User: I'm studying a small designed protein modelled in complex with a bacterial peroxiredoxin, and I want to learn which changes are predicted to improve its binding.
Target, peroxiredoxin: MANKLFMMLQNTTPSNPHALGAPFFQAAAAATMDYEVEVVLTADAGLLMKKGVAENLRVKEGSPKSVYDFIKDAYDAGVVFKVCTPALELNNFTKDDLIEECSGVVGGAYVVEMVMDDDVKTLSY
Binder, starting design: SKAFKKLFDAYEDGSMPPEIKKAFDASMEKFLKGEFNKEILKKLKAKLMKLAEELSDDPKQKAFNKEIARNVGNFMHFLLITRDYYYYVLN
Where does the binder sit?

Model: Mostly along its fourth helix, which lies against target helices and a nearby loop. The middle of the site is largely nonpolar: the target's Ala22, Phe25, Ala28, Ala29 and Met33, with Val59 and Phe70 towards one end. Charged residues surround it, with Asp34, Asp73 and Asp76 on the acidic side and Lys60 and Lys65 on the basic side. In the starting design, the binder's Phe4 and Phe78 rest on Met33, Tyr85 covers Phe25, Lys38 and Arg70 pair with the acids, and Asp84 pairs with Lys65. Structures and outcomes alike are computed, not measured: each effect comes from comparing a structure prediction model's interface scores for two designs.

User: I'm deciding whether to order the A3P + T82W mutant. Is it expected to bind better or worse than the starting design?

Model: Better; predicted binding improves, and both edits enter the working design. Binder residue 3, in a loop near the start of the chain, touches the target's Met33 as Ala and still does as Pro. On the fourth helix, Thr82 only grazes the target's Phe25, while Trp82 lies against it, and neighboring Ile81 now reaches Phe25 too. Lys38 loses its salt bridge with Asp76 but keeps the one with Asp73. The edits come together, so the contacts can't say which one helps.

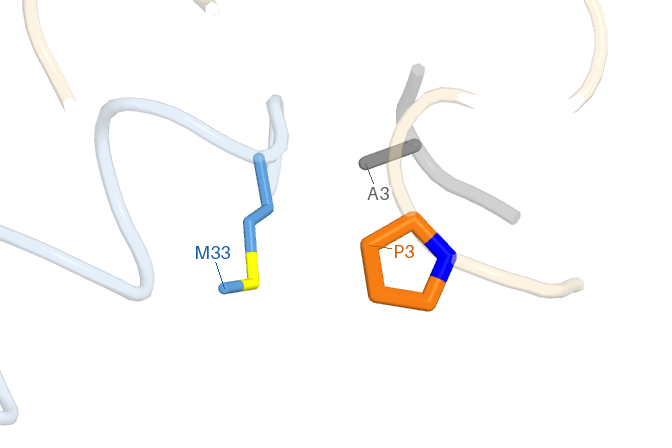
A3P beside the target's Met33, with the old side chain in gray, the new one in orange and target residues in blue. Each close-up shows one of several predicted models, with close polar atoms joined by dashes; a bond that most other predictions lack is treated as absent in the text.

User: Does V89Y compromise recognition of the target?

Model: Yes, recognition is predicted to be compromised, and the working design stays as it is. Val89, near the end of the fourth helix, sits against the target's Val59 and Phe70. With Tyr there, the model can't place the binder with confidence, so there are no new contacts to read and the cause stays open.

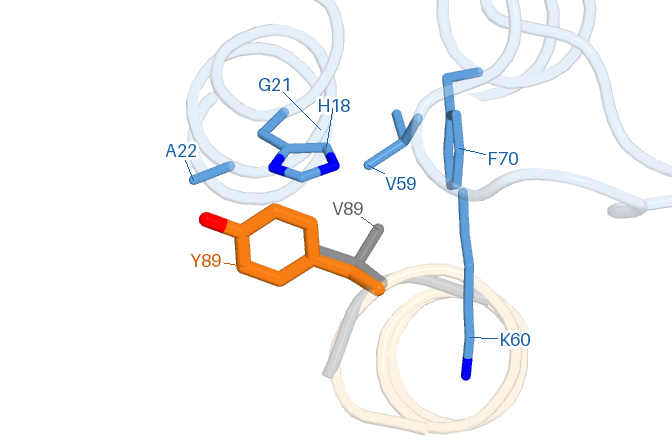
V89Y near the target's His18, Gly21, Val59, Lys60 and Phe70.

User: Would the Y88S + V89Y mutant be preferred over the working design?

Model: No; the two are predicted to bind about equally well, so the working design is unchanged. Tyr88 rests on the target's Pro64 and Lys65. Ser88 gives that up, but its backbone hydrogen bonds to Ser63 and it touches Phe70. Tyr89 now has a clear place: its side chain hydrogen bonds to the backbone of His18 and Gly21 and lies against both residues and Val59, while its own backbone bonds to Lys60. The likely reading is that these gains offset what is lost. The same Tyr89 is predicted to do worse beside Tyr88, so a small neighbor may suit it.

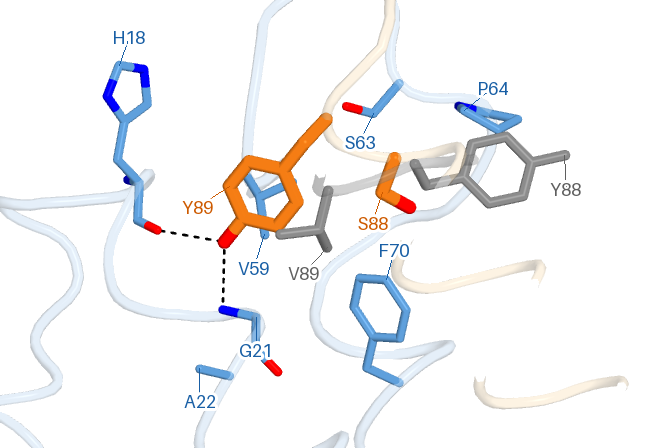
Y88S + V89Y near the target's His18, Gly21, Val59, Ser63 and Phe70.

User: And K33N: is it expected to bind better or worse?

Model: Neither; the prediction is about the same, and the edit isn't kept. Residue 33 is on the binder's second helix and has no lasting contact with the target as Lys or as Asn. Swapping a charged side chain for a neutral one probably matters little that far from the interface.

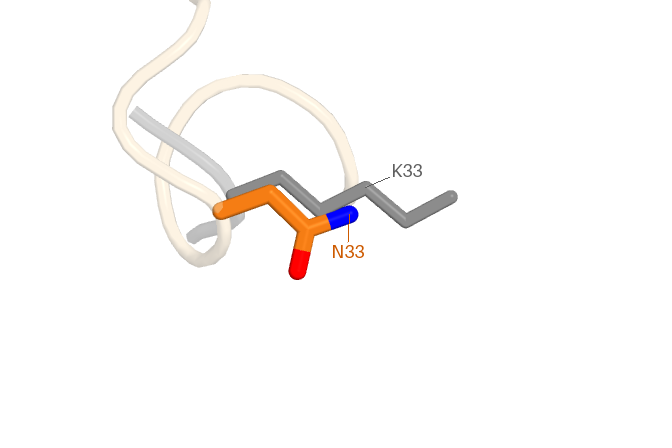
K33N on the binder, with no target residue close enough to be drawn.

User: Does F4E + F78V + L90I compromise recognition?

Model: Yes, severely: predicted binding is far worse, and none of the three is kept. Phe4 rests on the target's Met33, and Phe78 covers Ala29, Thr32 and Met33. Leu90 merely brushes Lys60. The mutant has no reliable predicted pose, so its contacts can't be described. A plausible reason is that the nonpolar patch loses two aromatic rings, one of them to a charged Glu, though the three edits can't be separated.

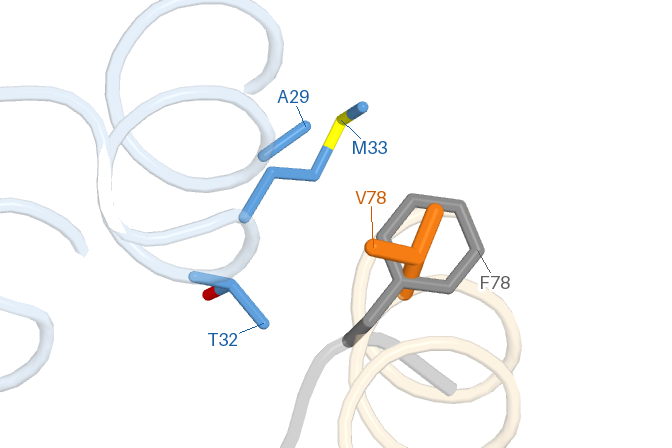
F78V near the target's Ala29, Thr32 and Met33.

User: Would the W82T + V89Y mutant be preferred for engaging the target?

Model: No, the working design is predicted to bind better, so it stays. Thr82 goes back to grazing Phe25, where Trp82 lies against it. Tyr89, again beside Tyr88, touches the target's Gly21, Val59 and Phe70 but makes none of the hydrogen bonds it has next to Ser88. Asn74 picks up Thr32 and Ile81 picks up Ala29, which evidently isn't enough. The missing hydrogen bonds may be part of the reason, but the pair doesn't show how much each edit costs.

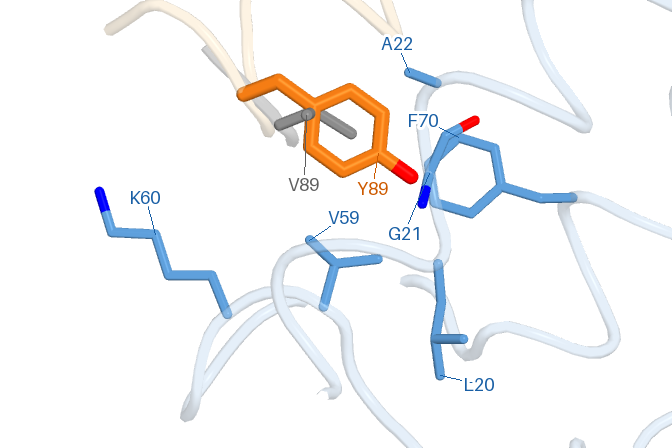
V89Y near the target's Leu20, Gly21, Val59, Lys60 and Phe70.

User: What about F4A + D84R + L90I? Is it predicted to be better or worse?

Model: Worse; predicted binding drops, and the working design is unchanged. Ala4 no longer reaches the target, and Pro3 beside it loses Met33 as well. On the fourth helix, Asp84 has a salt bridge with the target's Lys65, though it also sits near the like-charged Asp73. Arg84 reverses this, pairing with Asp73 but crowding Lys65 with a second positive charge. Residue 90 only skims Lys60 either way. Losing the Phe4 ring is a likely contributor, but the edits aren't tested apart.

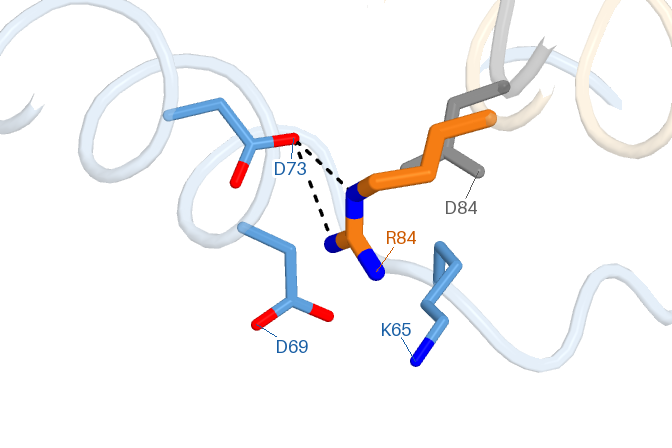
D84R near the target's Lys65, Asp69 and Asp73.

User: Does P3F + K66E + V89L compromise recognition?

Model: Yes; predicted binding is far worse, and the working design stays. Pro3 touches Met33, Lys66 at the start of the fourth helix has no lasting target contact, and Val89 sits against Val59 and Phe70. The model finds no dependable pose for the mutant, so nothing shows which edit does the harm.

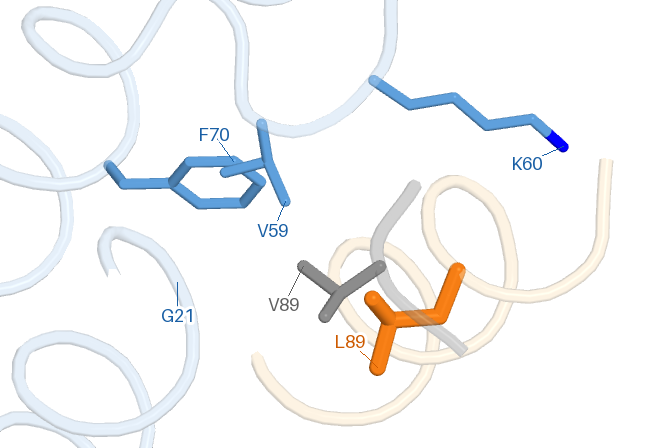
V89L near the target's Gly21, Val59, Lys60 and Phe70.

User: Would the H77F + Y88S + V89Y mutant be preferred over the working design?

Model: Yes, it is predicted to bind far better, and all three edits are carried forward. His77, mid-helix, touches the target's Thr32 and Ala77; Phe77 covers both and also Asp73 and Asp76. Ser88 and Tyr89 make the same contacts as when they appear as a pair. Lys38 regains its salt bridge with Asp76 and Asn74 now meets Thr32, while Asn91 loses a backbone hydrogen bond to Lys60. Since the pair by itself is predicted to be about neutral, Phe77 appears to bring the gain, at least alongside it, probably through its larger nonpolar ring.

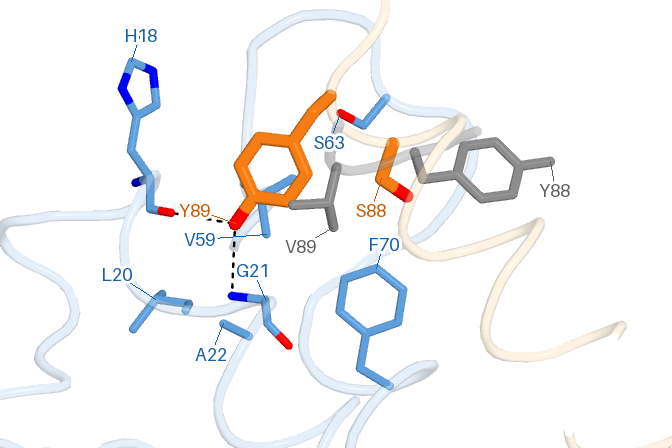
Y88S + V89Y near the target's His18, Gly21, Val59, Ser63 and Phe70.

User: With those edits in the working design, is S88K expected to bind better or worse?

Model: Worse, by a large margin in the prediction, so Ser88 stays. Lys88 loses the backbone hydrogen bond to Ser63 and the contact with Phe70, only skimming Ser63 and Pro64. Tyr89 suffers too, losing its side-chain hydrogen bonds to the backbone of His18 and Gly21 and its contact with His18. A long, charged side chain probably disturbs the fit that small Ser88 allows.

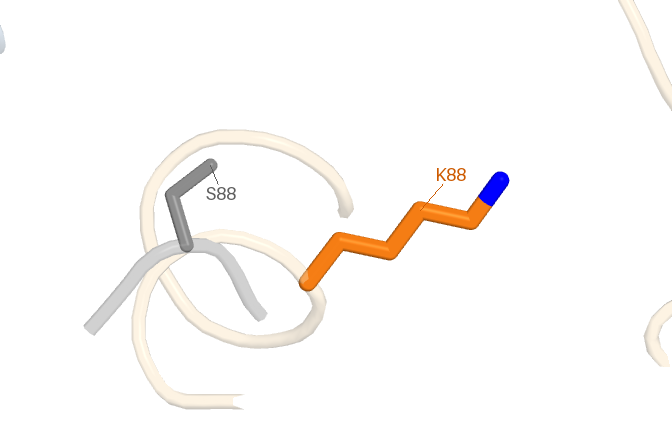
S88K, with the old binder laid onto the new pose and no target residue close enough to be drawn.

User: Does I81V compromise recognition?

Model: No, recognition is predicted to be about the same, and Ile81 stays in the working design. Ile81 sits over the target's Phe25, Ala28, Ala29 and Asp73. Val81 keeps Phe25 and Ala28 but gives up the other two. Val is only slightly smaller and just as nonpolar, which may be why the loss hardly matters.

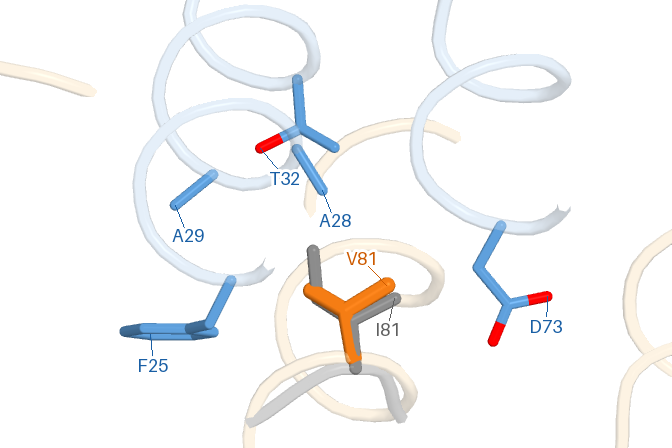
I81V near the target's Phe25, Ala28, Ala29 and Asp73.

User: Would the Y89L mutant be preferred?

Model: No, the working design is predicted to bind better and keeps Tyr89. Leu89 retains only the backbone hydrogen bond to Lys60. The side-chain bonds to the backbone of His18 and Gly21 disappear, as do the contacts with His18, Gly21 and Val59, though Ser88 picks up Val59. Leu has no polar group in its side chain to replace those bonds, a likely reason for the drop.

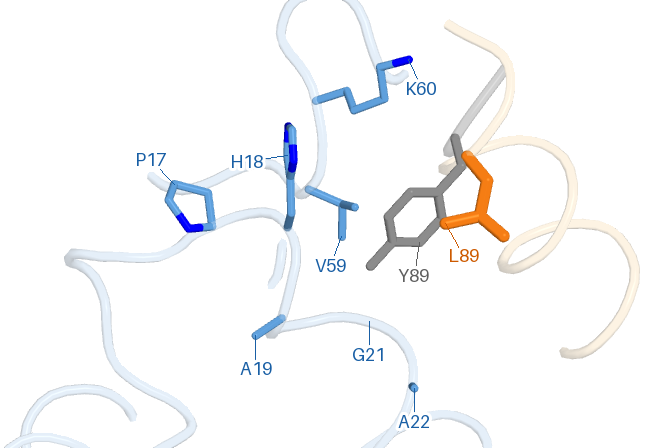
Y89L near the target's His18, Gly21, Val59 and Lys60.

User: Is P3V + N74D + Y87F expected to bind better or worse?

Model: Far worse in the prediction, so no edit is kept. Asn74, on the fourth helix, touches Thr32; Asp74 loses that and sits near the target's Asp34, negative against negative. Phe4 loses Thr32 and Met33, and Phe77 loses Asp76. Val3 still meets Met33, and residue 87 grazes Pro64 as Tyr or Phe. Charge repulsion at position 74 is a reasonable suspect, but the three edits come together.

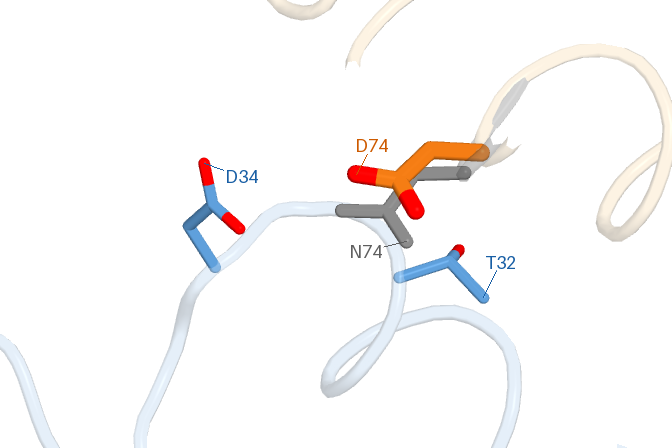
N74D near the target's Thr32 and Asp34.

User: Does W82T compromise recognition?

Model: No, recognition is predicted to improve, so the working design takes Thr82, the residue it began with. Both Trp82 and Thr82 rest against the target's Phe25, and no other contact changes, so the contacts don't explain the gain. It does mean the earlier predicted benefit of A3P + T82W can't simply be credited to Trp.

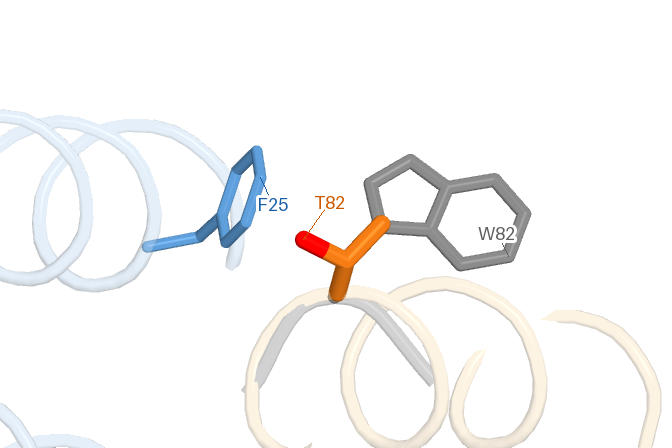
W82T beside the target's Phe25.

User: Would the Y89Q mutant be preferred over this working design?

Model: No, the working design is predicted to bind better, and Tyr89 remains. Gln89 only brushes Val59 and Lys60, and all of Tyr89's hydrogen bonds are gone. Ile81 also loses Asp73, and Ser88 loses its backbone bond to Ser63. Gln is polar but has no aromatic ring, so polarity alone seems not to be enough here.

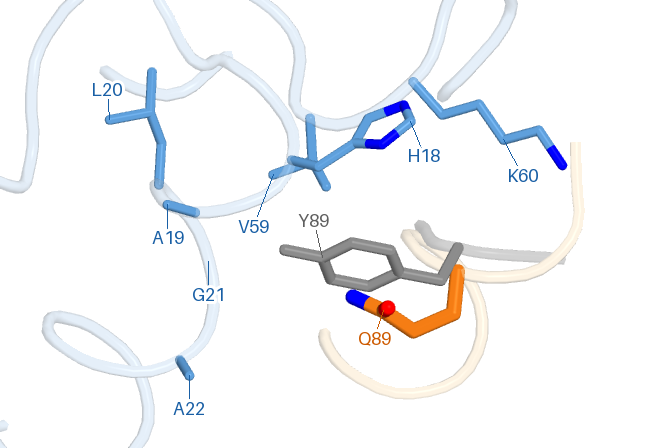
Y89Q near the target's His18, Gly21, Val59 and Lys60.

User: And F4N + F78Q: is the prediction better or worse?

Model: Worse; predicted binding drops, and both Phe residues stay. Asn4 has no lasting target contact, where Phe4 covers Thr32 and Met33. Gln78 hydrogen bonds to Thr32 but gives up the broad contact Phe78 has with Ala29, Thr32 and Met33. Ser1 gains Met33 and Pro3 gains Asp34, while Ile81 loses Asp73. Polar side chains are probably a poor match for this nonpolar patch, though the pair doesn't separate the two positions.

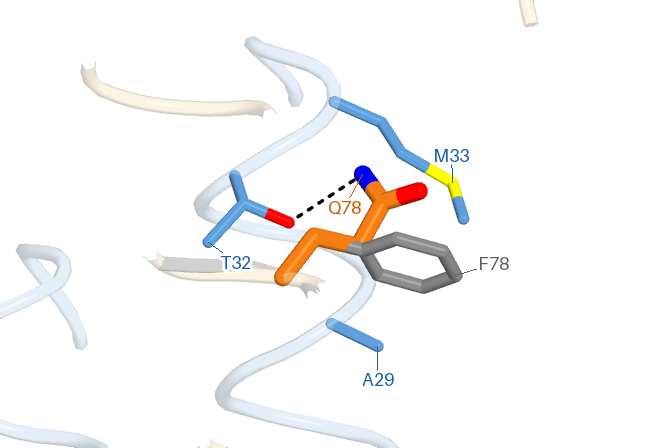
F78Q near the target's Ala29, Thr32 and Met33.

User: So which design is predicted to be the best overall, and what does this target want from a binder?

Model: The best is the working design as it now stands, the starting design with A3P, H77F, Y88S and V89Y. It is predicted to bind far better than the start.
Best design: SKPFKKLFDAYEDGSMPPEIKKAFDASMEKFLKGEFNKEILKKLKAKLMKLAEELSDDPKQKAFNKEIARNVGNFMFFLLITRDYYYSYLN

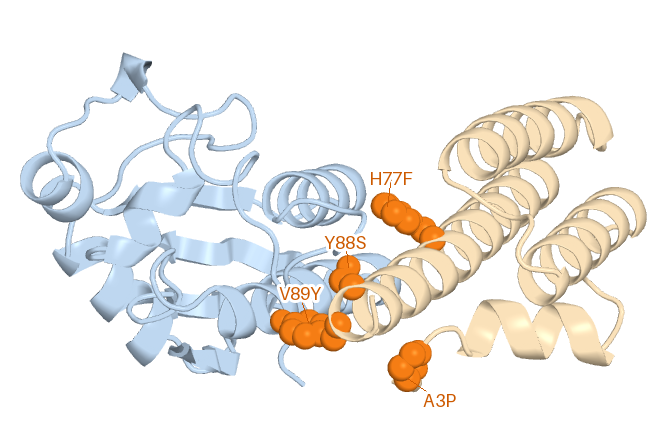
The whole complex, target in pale blue and binder in pale orange, with the side chains that differ from the start as orange spheres.

The predictions favor aromatic side chains over the target's Ala29, Thr32 and Met33. Binder Phe4 and Phe78 fill that role, and every mutant that replaces either is predicted to do worse, though always with other edits alongside. Next to them, Phe77 looks better than His in the predictions.

At the helix end, the favored match is small Ser88 with Tyr89, which reaches the backbone of His18 and Gly21. Tyr89 beside Tyr88 is predicted to do worse, as are Leu or Gln at 89 and, by a wide margin, Lys at 88.

Charges should oppose the target's. Lys38 and Arg70 face its acids and Asp84 faces Lys65, although 38 and 70 are never varied and 84 only in company. An acid at 74, close to Asp34, looks risky for the same reason.

Other positions are more forgiving or less clear. Position 81 accepts Ile or Val, and 33 lies away from the interface. Thr82 is favored in the final setting for reasons the contacts don't show, and the value of Pro3 is never isolated.